# Minibinder mutations against a DUF306 domain-containing protein

The target is a DUF306 domain-containing protein from Usitatibacter rugosus.

Target sequence: MPEPVTLAGTGWTVPGAANPGAAARLEFSTTGRVTGFTGCNMLTGSYTYDGDRLEVAAATTKRACLGAGNEAEALMLAILAGRPRAAISGNKLILTTPDGKRLELDRN

Starting binder sequence: DDKRWVFIIRIVRPDGTRVTLLVIIIRTDDGIIIVIIFVIDAEGNTETRIFRFPDDGNNTVEVQYEGKIYELILN

The two are predicted to dock like this:
């Protein structure tokens, strides 16, 4: 019996970064905007959430990261492009795409 | 026609070792920016990485290597 998921007005950070500034993160505004950091690039755009699937239309800055942050970015962008389902359990947000990719974030 | 730029970034690490980043940037007619980076160590060993970005008209491309950011301007 899943609880309703509310993304609007929430912010989330991917754990495990070498330092706080390197951590991938997402913020969902109450007005349908999403902003964040992929681990490599700044991200800004719009989102909708219909209670089942998250839709994101966003652009990033053009930074080529040689090393840290590249893999985090690849995962985040693949998740956001994949119309993931969102589940919130306590302080965790879990985004899961239909093809099984999974990203877990901590509540800010 | 595609446009091309070449940048050479010569890096000296704190321990005195050297690395060269040879960066080739291609702006395609199809609206893609391709960034090809050859990371060349002091012994000549080379690692190649390729990145693709949508062309948003912004002429700034950044390369992050070992915690430092190098700004490349497409003139």
């Amino acid at each position: 019996m899943p609880e309703p998921v509310t993304l609007a007005g929430t912010g989330w950070t991917v754990p495990g970064a070498a330092n706080p500034g390197a951590a991938a993160r997402l913020e969902f505004s109450t007005t349908g905007r999403v902003t964040g950091f992929t681990g490599c690039n700044m991200l800004t755009g719009s989102y909708t959430y219909d209670g089942d699937r998250l839709e994101v239309a966003a652009a990033t800055t053009k930074r080529a990261c040689l090393g840290a942050g590249n893999e985090a970015e690849a995962l985040m962008l693949a998740i956001l492009a994949g119309r993931p389902r969102a589940a919130i359990s306590g302080n965790k947000l879990i985004l899961t795409t239909p093809d099984g990719k999974r990203l877990e974030l901590d509540r800010n | 026609d595609d446009k091309r730029w070449v940048f050479i970034i010569r890096i000296v690490r704190p321990d005195g070792t050297r690395v060269t980043l040879l960066v080739i940037i291609i702006r395609t007619d199809d609206g893609i920016i391709i960034v090809i980076i050859f990371v060349i160590d002091a012994e000549g060993n080379t690692e190649t990485r390729i990145f693709r970005f949508p062309d948003d008209g912004n002429n700034t491309v950044e390369v992050q290597y070992e915690g430092k950011i190098y700004e490349l301007i497409l003139n």

All structures and effects described here are computational predictions, and none has been checked by experiment.

## 1. Binder positions 62, 64 and 69

Under E to Q at position 62, Q to K at 64 and I to E at 69, predicted affinity goes down sharply from the starting design, our initial reference. In the reference, binder E62 and Q64 on strand 5 pair their backbones with target K62, A64 and L66. Target R63 forms a salt bridge with E62, hydrogen-bonds to Q64 and rests against I69 on strand 6. The mutant cannot be placed reliably on the target. Removing an acid and adding a lysine near that arginine may be unfavorable, but the mutations cannot be judged separately.

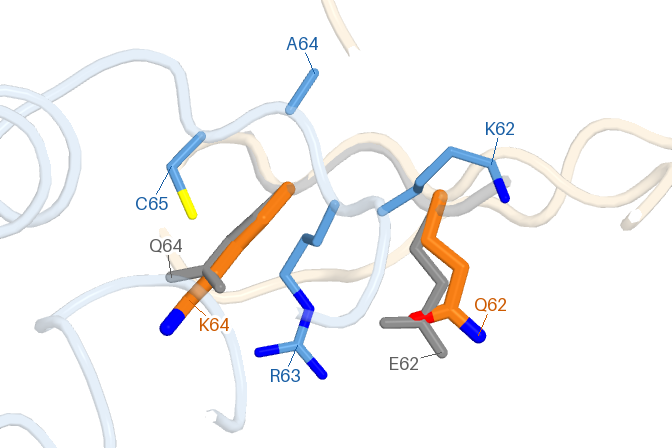
Q to K at 64 and E to Q at 62 beside target K62, R63, A64 and C65, with old side chains gray, new ones orange and target residues blue. Here and below, any dashes link polar atoms that lie close in one sampled model; only those that persist from model to model count as bonds in the text.

## 2. Binder positions 49 and 64

Predicted binding after R to L at position 49 and Q to Y at 64 is greatly reduced. In the reference, binder R49 on strand 4 lies against target L66, and Q64 contacts target R63 and C65. No dependable bound structure emerges. A bulky ring may fit poorly where glutamine sat, though the leucine could also be responsible.

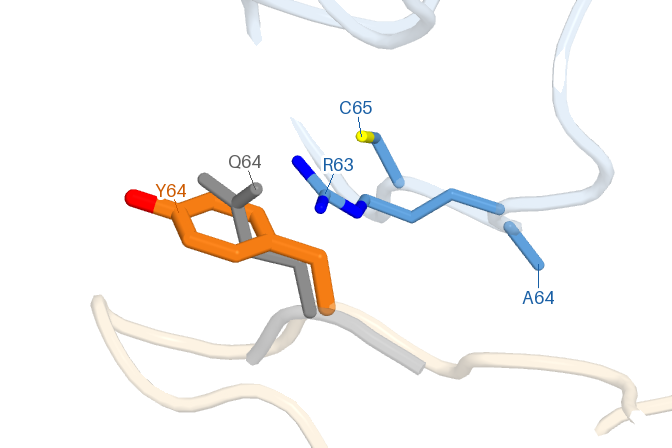
Q to Y at 64, with target R63, A64 and C65.

## 3. Binder positions 58, 64 and 69

With N to L at position 58, Q to R at 64 and I to V at 69, the binder's modelled hold loosens markedly. Binder N58, in a loop, has a backbone-mediated hydrogen bond with target K62 in the reference, while Q64 and I69 both meet target R63. The mutant's position is uncertain. Plausibly, the new arginine repels R63 and the smaller valine covers it less well.

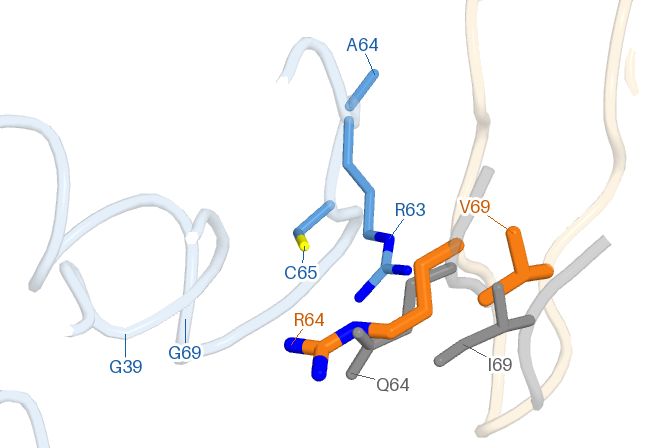
Q to R at 64 and I to V at 69, with target R63, A64 and C65.

## 4. Binder positions 21, 33 and 56

Under L to Y at position 21, I to S at 33 and D to M at 56, expected affinity drops steeply. Binder L21 on strand 2 only grazes target L66, but I33 on strand 3 leans on target K62, and D56 in a loop forms a salt bridge with it. The mutant has no trustworthy placement. Lysine offers both a greasy stem and a charged tip, and these mutations probably remove partners suited to each.

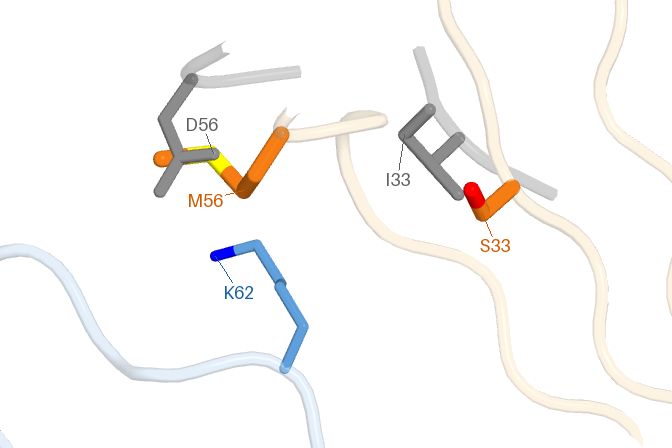
D to M at 56 and I to S at 33, with target K62.

## 5. Binder positions 53 and 54

Binding after F to E at position 53 and P to E at 54 is predicted to be much weaker. On strand 4, binder F53 spans target K62, R63 and A64, and P54 just brushes K62. The mutant's binding mode is unresolved. Acids might seem a good match for this basic stretch, but they presumably cannot replace the ring's broad nonpolar surface. Losing proline may also alter the end of the strand.

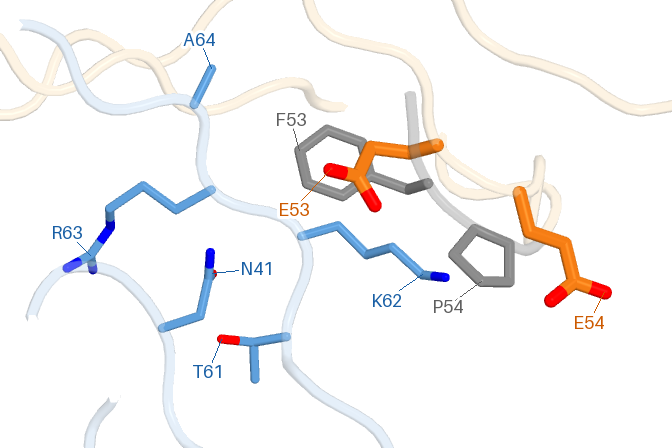
F to E at 53 and P to E at 54, with target K62, R63 and A64.

## 6. Binder positions 51, 58 and 65

With F to L at position 51, N to H at 58 and Y to S at 65, the predicted hold slackens greatly. In the reference, binder F51 on strand 4 covers target A64, C65 and L66, Y65 on strand 5 also meets L66, and N58 bonds to target K62. No reliable complex is obtained. Shrinking both aromatics may leave L66 poorly covered, although the histidine's share is unknown.

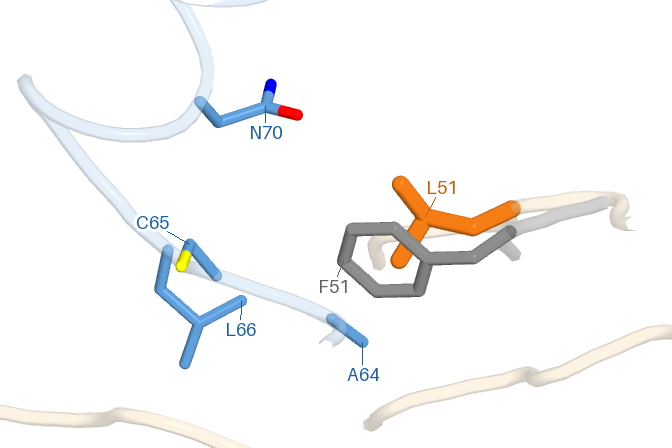
F to L at 51, with target A64, C65, L66 and N70.

## 7. Binder position 64

Under Q to E at position 64, predicted affinity goes up. Binder E64 keeps the backbone pairing with target A64 and L66 and still lies against R63 and C65. It gives up glutamine's hydrogen bond to R63 and instead bonds to the backbone of target L66 and G67. Binder R49 also gains a hydrogen bond to the L66 backbone.

A carboxylate is a good acceptor for exposed backbone NH groups, so the gain probably comes from anchoring this target loop. No salt bridge from E64 to R63 appears. This mutant becomes the reference.

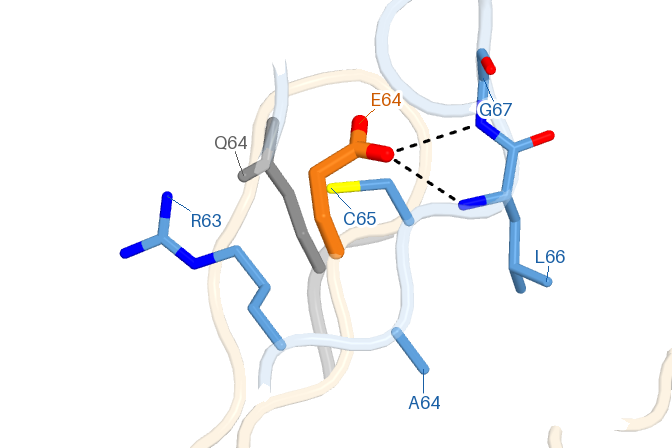
Q to E at 64, with target R63, A64, C65, L66 and G67.

## 8. Binder position 47

Predicted binding after E to T at position 47 is essentially unchanged. Neither side chain at this spot on binder strand 4 makes lasting contact with the target, which likely explains why the charge is dispensable. The reference keeps E47.

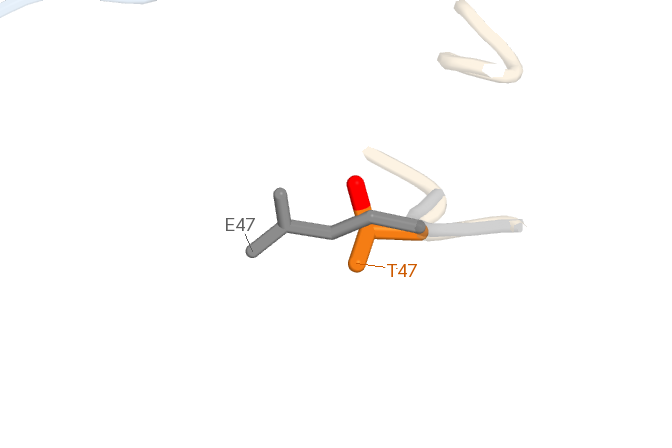
E to T at 47, with no target residue near enough to be drawn.

## 9. Binder positions 58 and 64

With N to Q at position 58 and E to Y at 64, the computed hold loosens drastically. In the reference, binder N58 bonds to target K62, and E64 to the backbone of target L66 and G67. The mutant cannot be positioned with confidence. Tyrosine lacks the carboxylate that suits that loop and also featured in mutant 2, which casts suspicion on it, though both times it comes with another mutation.

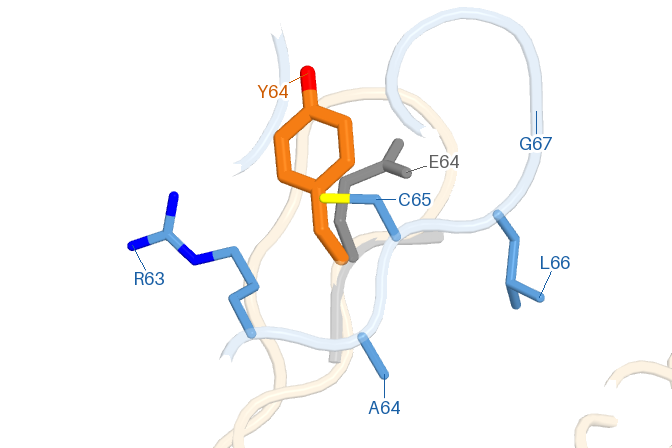
E to Y at 64, with target R63, A64, C65, L66 and G67.

## 10. Binder positions 37 and 60

Under I to L at position 37 and T to W at 60, modelled affinity falls a long way. Binder I37 on strand 3 sits against target L66, and T60 on strand 5 lightly contacts target K62. The mutant finds no well-defined placement. Tryptophan may crowd the pairing strand, or leucine's different branching may fit L66 less well.

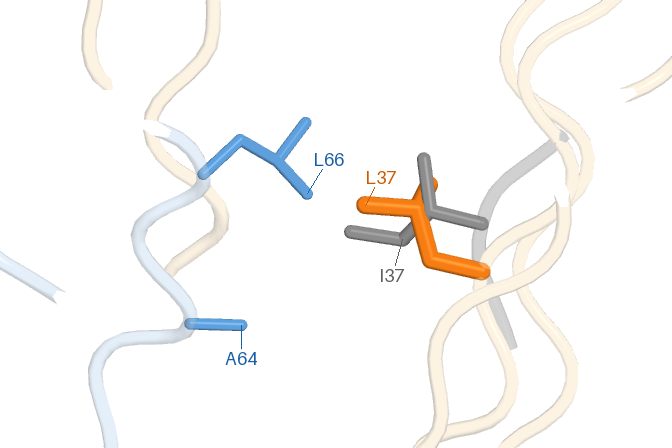
I to L at 37, with target A64 and L66.

## 11. Binder position 58

Binding after N to Q at position 58 alone is predicted to be reduced. Binder Q58 only skims target K62, losing the hydrogen bond that N58 made. Binder P54 now rests against K62, but the backbone bond between binder E62 and target K62 disappears. The extra methylene seems to disturb this end of the strand pairing. The loss is milder than in mutant 9, suggesting that the tyrosine added to the damage there.

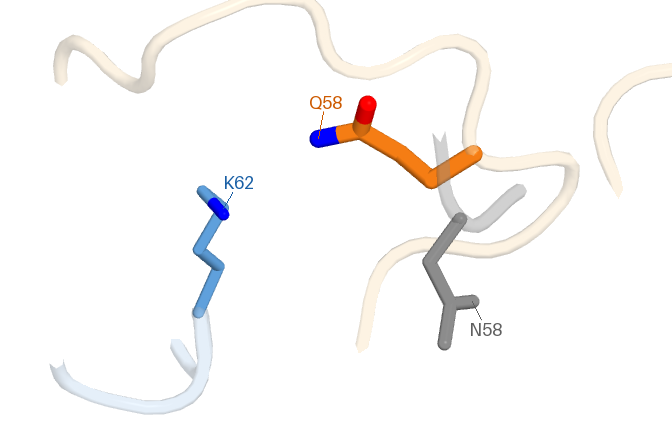
N to Q at 58, with target K62.

## 12. Binder positions 5 and 60

With W to Y at position 5 and T to I at 60, the predicted hold tightens. Binder position 5, on strand 1, has no persistent target contact before or after. Where T60 hardly reached target K62, I60 has a backbone-mediated hydrogen bond with it, and binder N58 switches from a backbone bond to a side-chain bond with K62.

Isoleucine's side chain cannot hydrogen-bond, so it may help by settling the strand, although an indirect effect of Y5 cannot be excluded. Both mutations enter the reference.

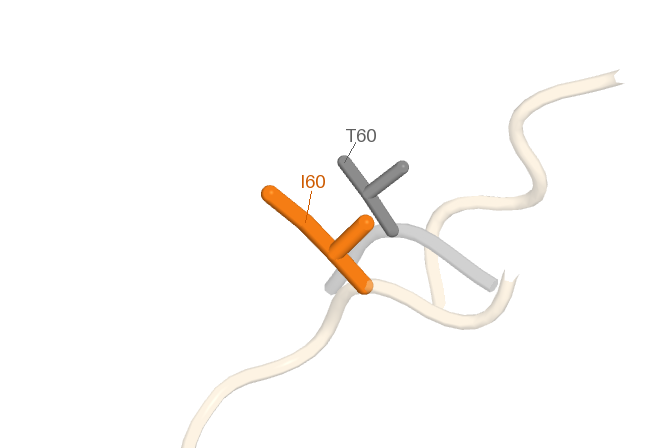
T to I at 60, with no target residue near enough to be drawn.

## 13. Binder position 69

Under I to E at position 69, predicted affinity goes down sharply. Binder E69 still lies against target R63 and adds a salt bridge to it, while binder R49 loses its hydrogen bond to the target L66 backbone. R63 already pairs with binder E62, so another acid may add little while sacrificing isoleucine's nonpolar bulk. The contacts only partly explain so large a drop. The same mutation may have contributed in mutant 1.

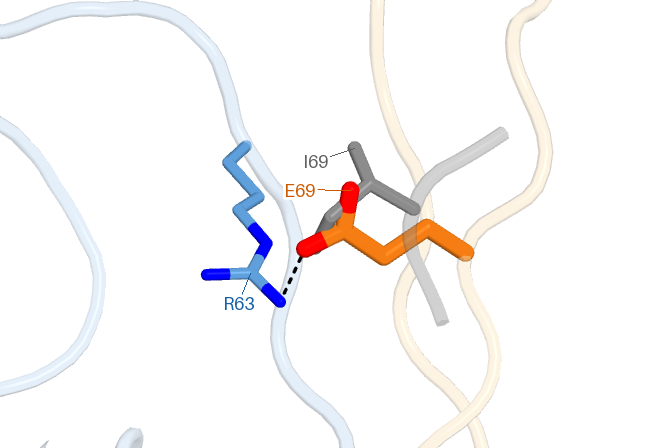
I to E at 69, with target R63.

## 14. Binder positions 1, 50 and 58

Predicted binding after D to S at position 1, I to V at 50 and N to D at 58 is improved. Binder positions 1, at the N terminus, and 50, on strand 4, make no sustained target contact in either form. At 58, a hydrogen bond to target K62 becomes a salt bridge, alongside that of binder D56. Aspartate keeps asparagine's length and adds a complementary charge, making it the likeliest contributor, though it is not tested alone. All three mutations are carried forward.

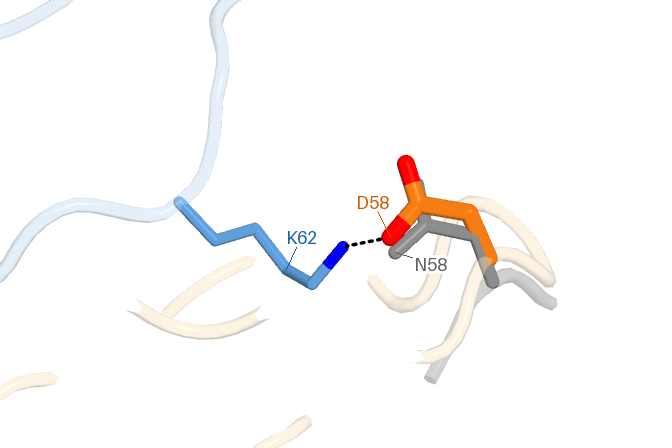
N to D at 58, with target K62.

## 15. Binder positions 63 and 64

With V to I at position 63 and E to D at 64, the modelled hold loosens severely. On strand 5, binder residue 63 only grazes target A64 and L66 either way. Binder D64 retains the strand pairing and the contact with target R63 and C65, but loses the side-chain hydrogen bonds to the backbone of L66 and G67. Aspartate is probably too short to reach, suggesting that charge alone is not enough. The bulkier I63 may also play a part.

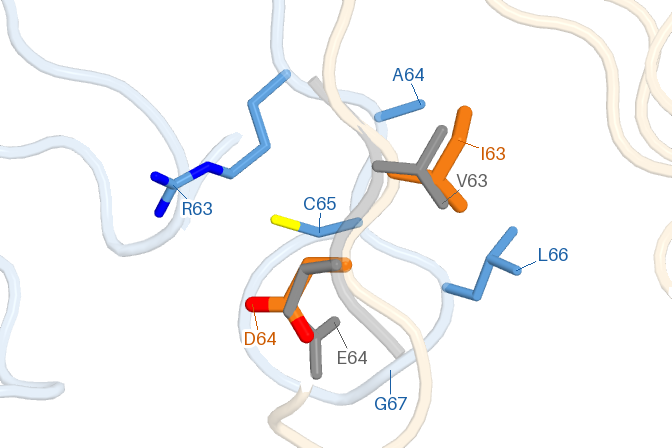
E to D at 64 and V to I at 63, with target R63, A64, C65, L66 and G67.

## 16. Binder positions 49 and 69

Under R to Y at position 49 and I to E at 69, expected affinity is far lower. Binder Y49 stays against target L66 but lacks arginine's hydrogen bond to its backbone. Binder E69 again forms a salt bridge with target R63, and binder E62 loses its own, as though the acids compete. Binder F51 also loses contact with target C65, and F53 with target A64. Since E69 alone is already very costly, the tyrosine's effect is unclear.

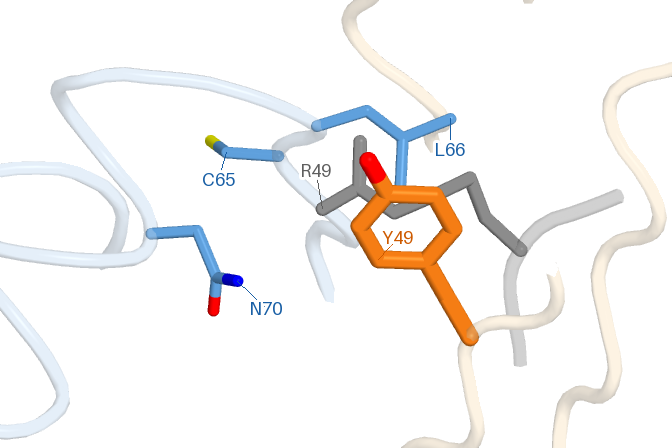
R to Y at 49, with target C65, L66 and N70.

## The resulting design

Mutant 14 is the best overall, with a confidently modelled interface and much better predicted binding than the start. It carries D to S at position 1, W to Y at 5, I to V at 50, N to D at 58, T to I at 60 and Q to E at 64.

Final binder sequence: SDKRYVFIIRIVRPDGTRVTLLVIIIRTDDGIIIVIIFVIDAEGNTETRVFRFPDDGDNIVEVEYEGKIYELILN

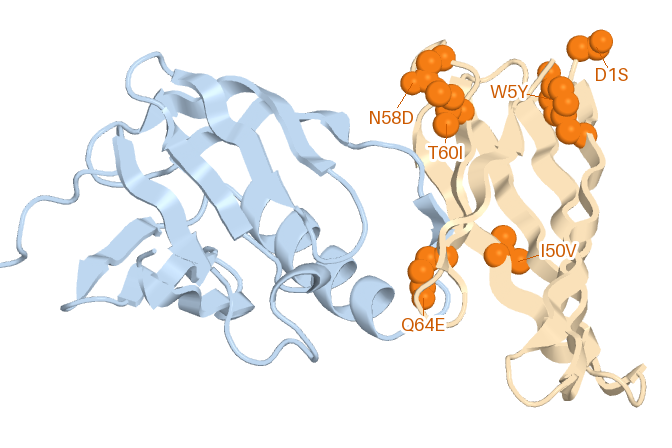
The whole final complex, with the target pale blue, the binder pale orange and side chains that differ from the start as orange spheres.

## What this target wants from a binder

The predictions favor a binder strand that pairs with the target backbone from K62 to L66, here through binder positions 60, 62 and 64. The clearest single gain is glutamate at 64, which reaches the backbone of target L66 and G67, with binder R49 also bonding to L66.

Around target K62, the favored arrangement has aspartates at binder positions 56 and 58, nonpolar contact from I33 and V61, and isoleucine at 60. Target R63 appears best served by an acid at 62 and isoleucine at 69. Binder F51 and F53 provide aromatic cover along the segment, and I37 and Y65 flank target L66.

The predictions argue directly against glutamine at binder position 58 and glutamate at 69, despite the latter's extra salt bridge. From combined mutants, and so less certainly, they also discourage basic, aromatic or shorter side chains at 64, tryptophan at 60, and trading the nonpolar contact residues for smaller or polar ones.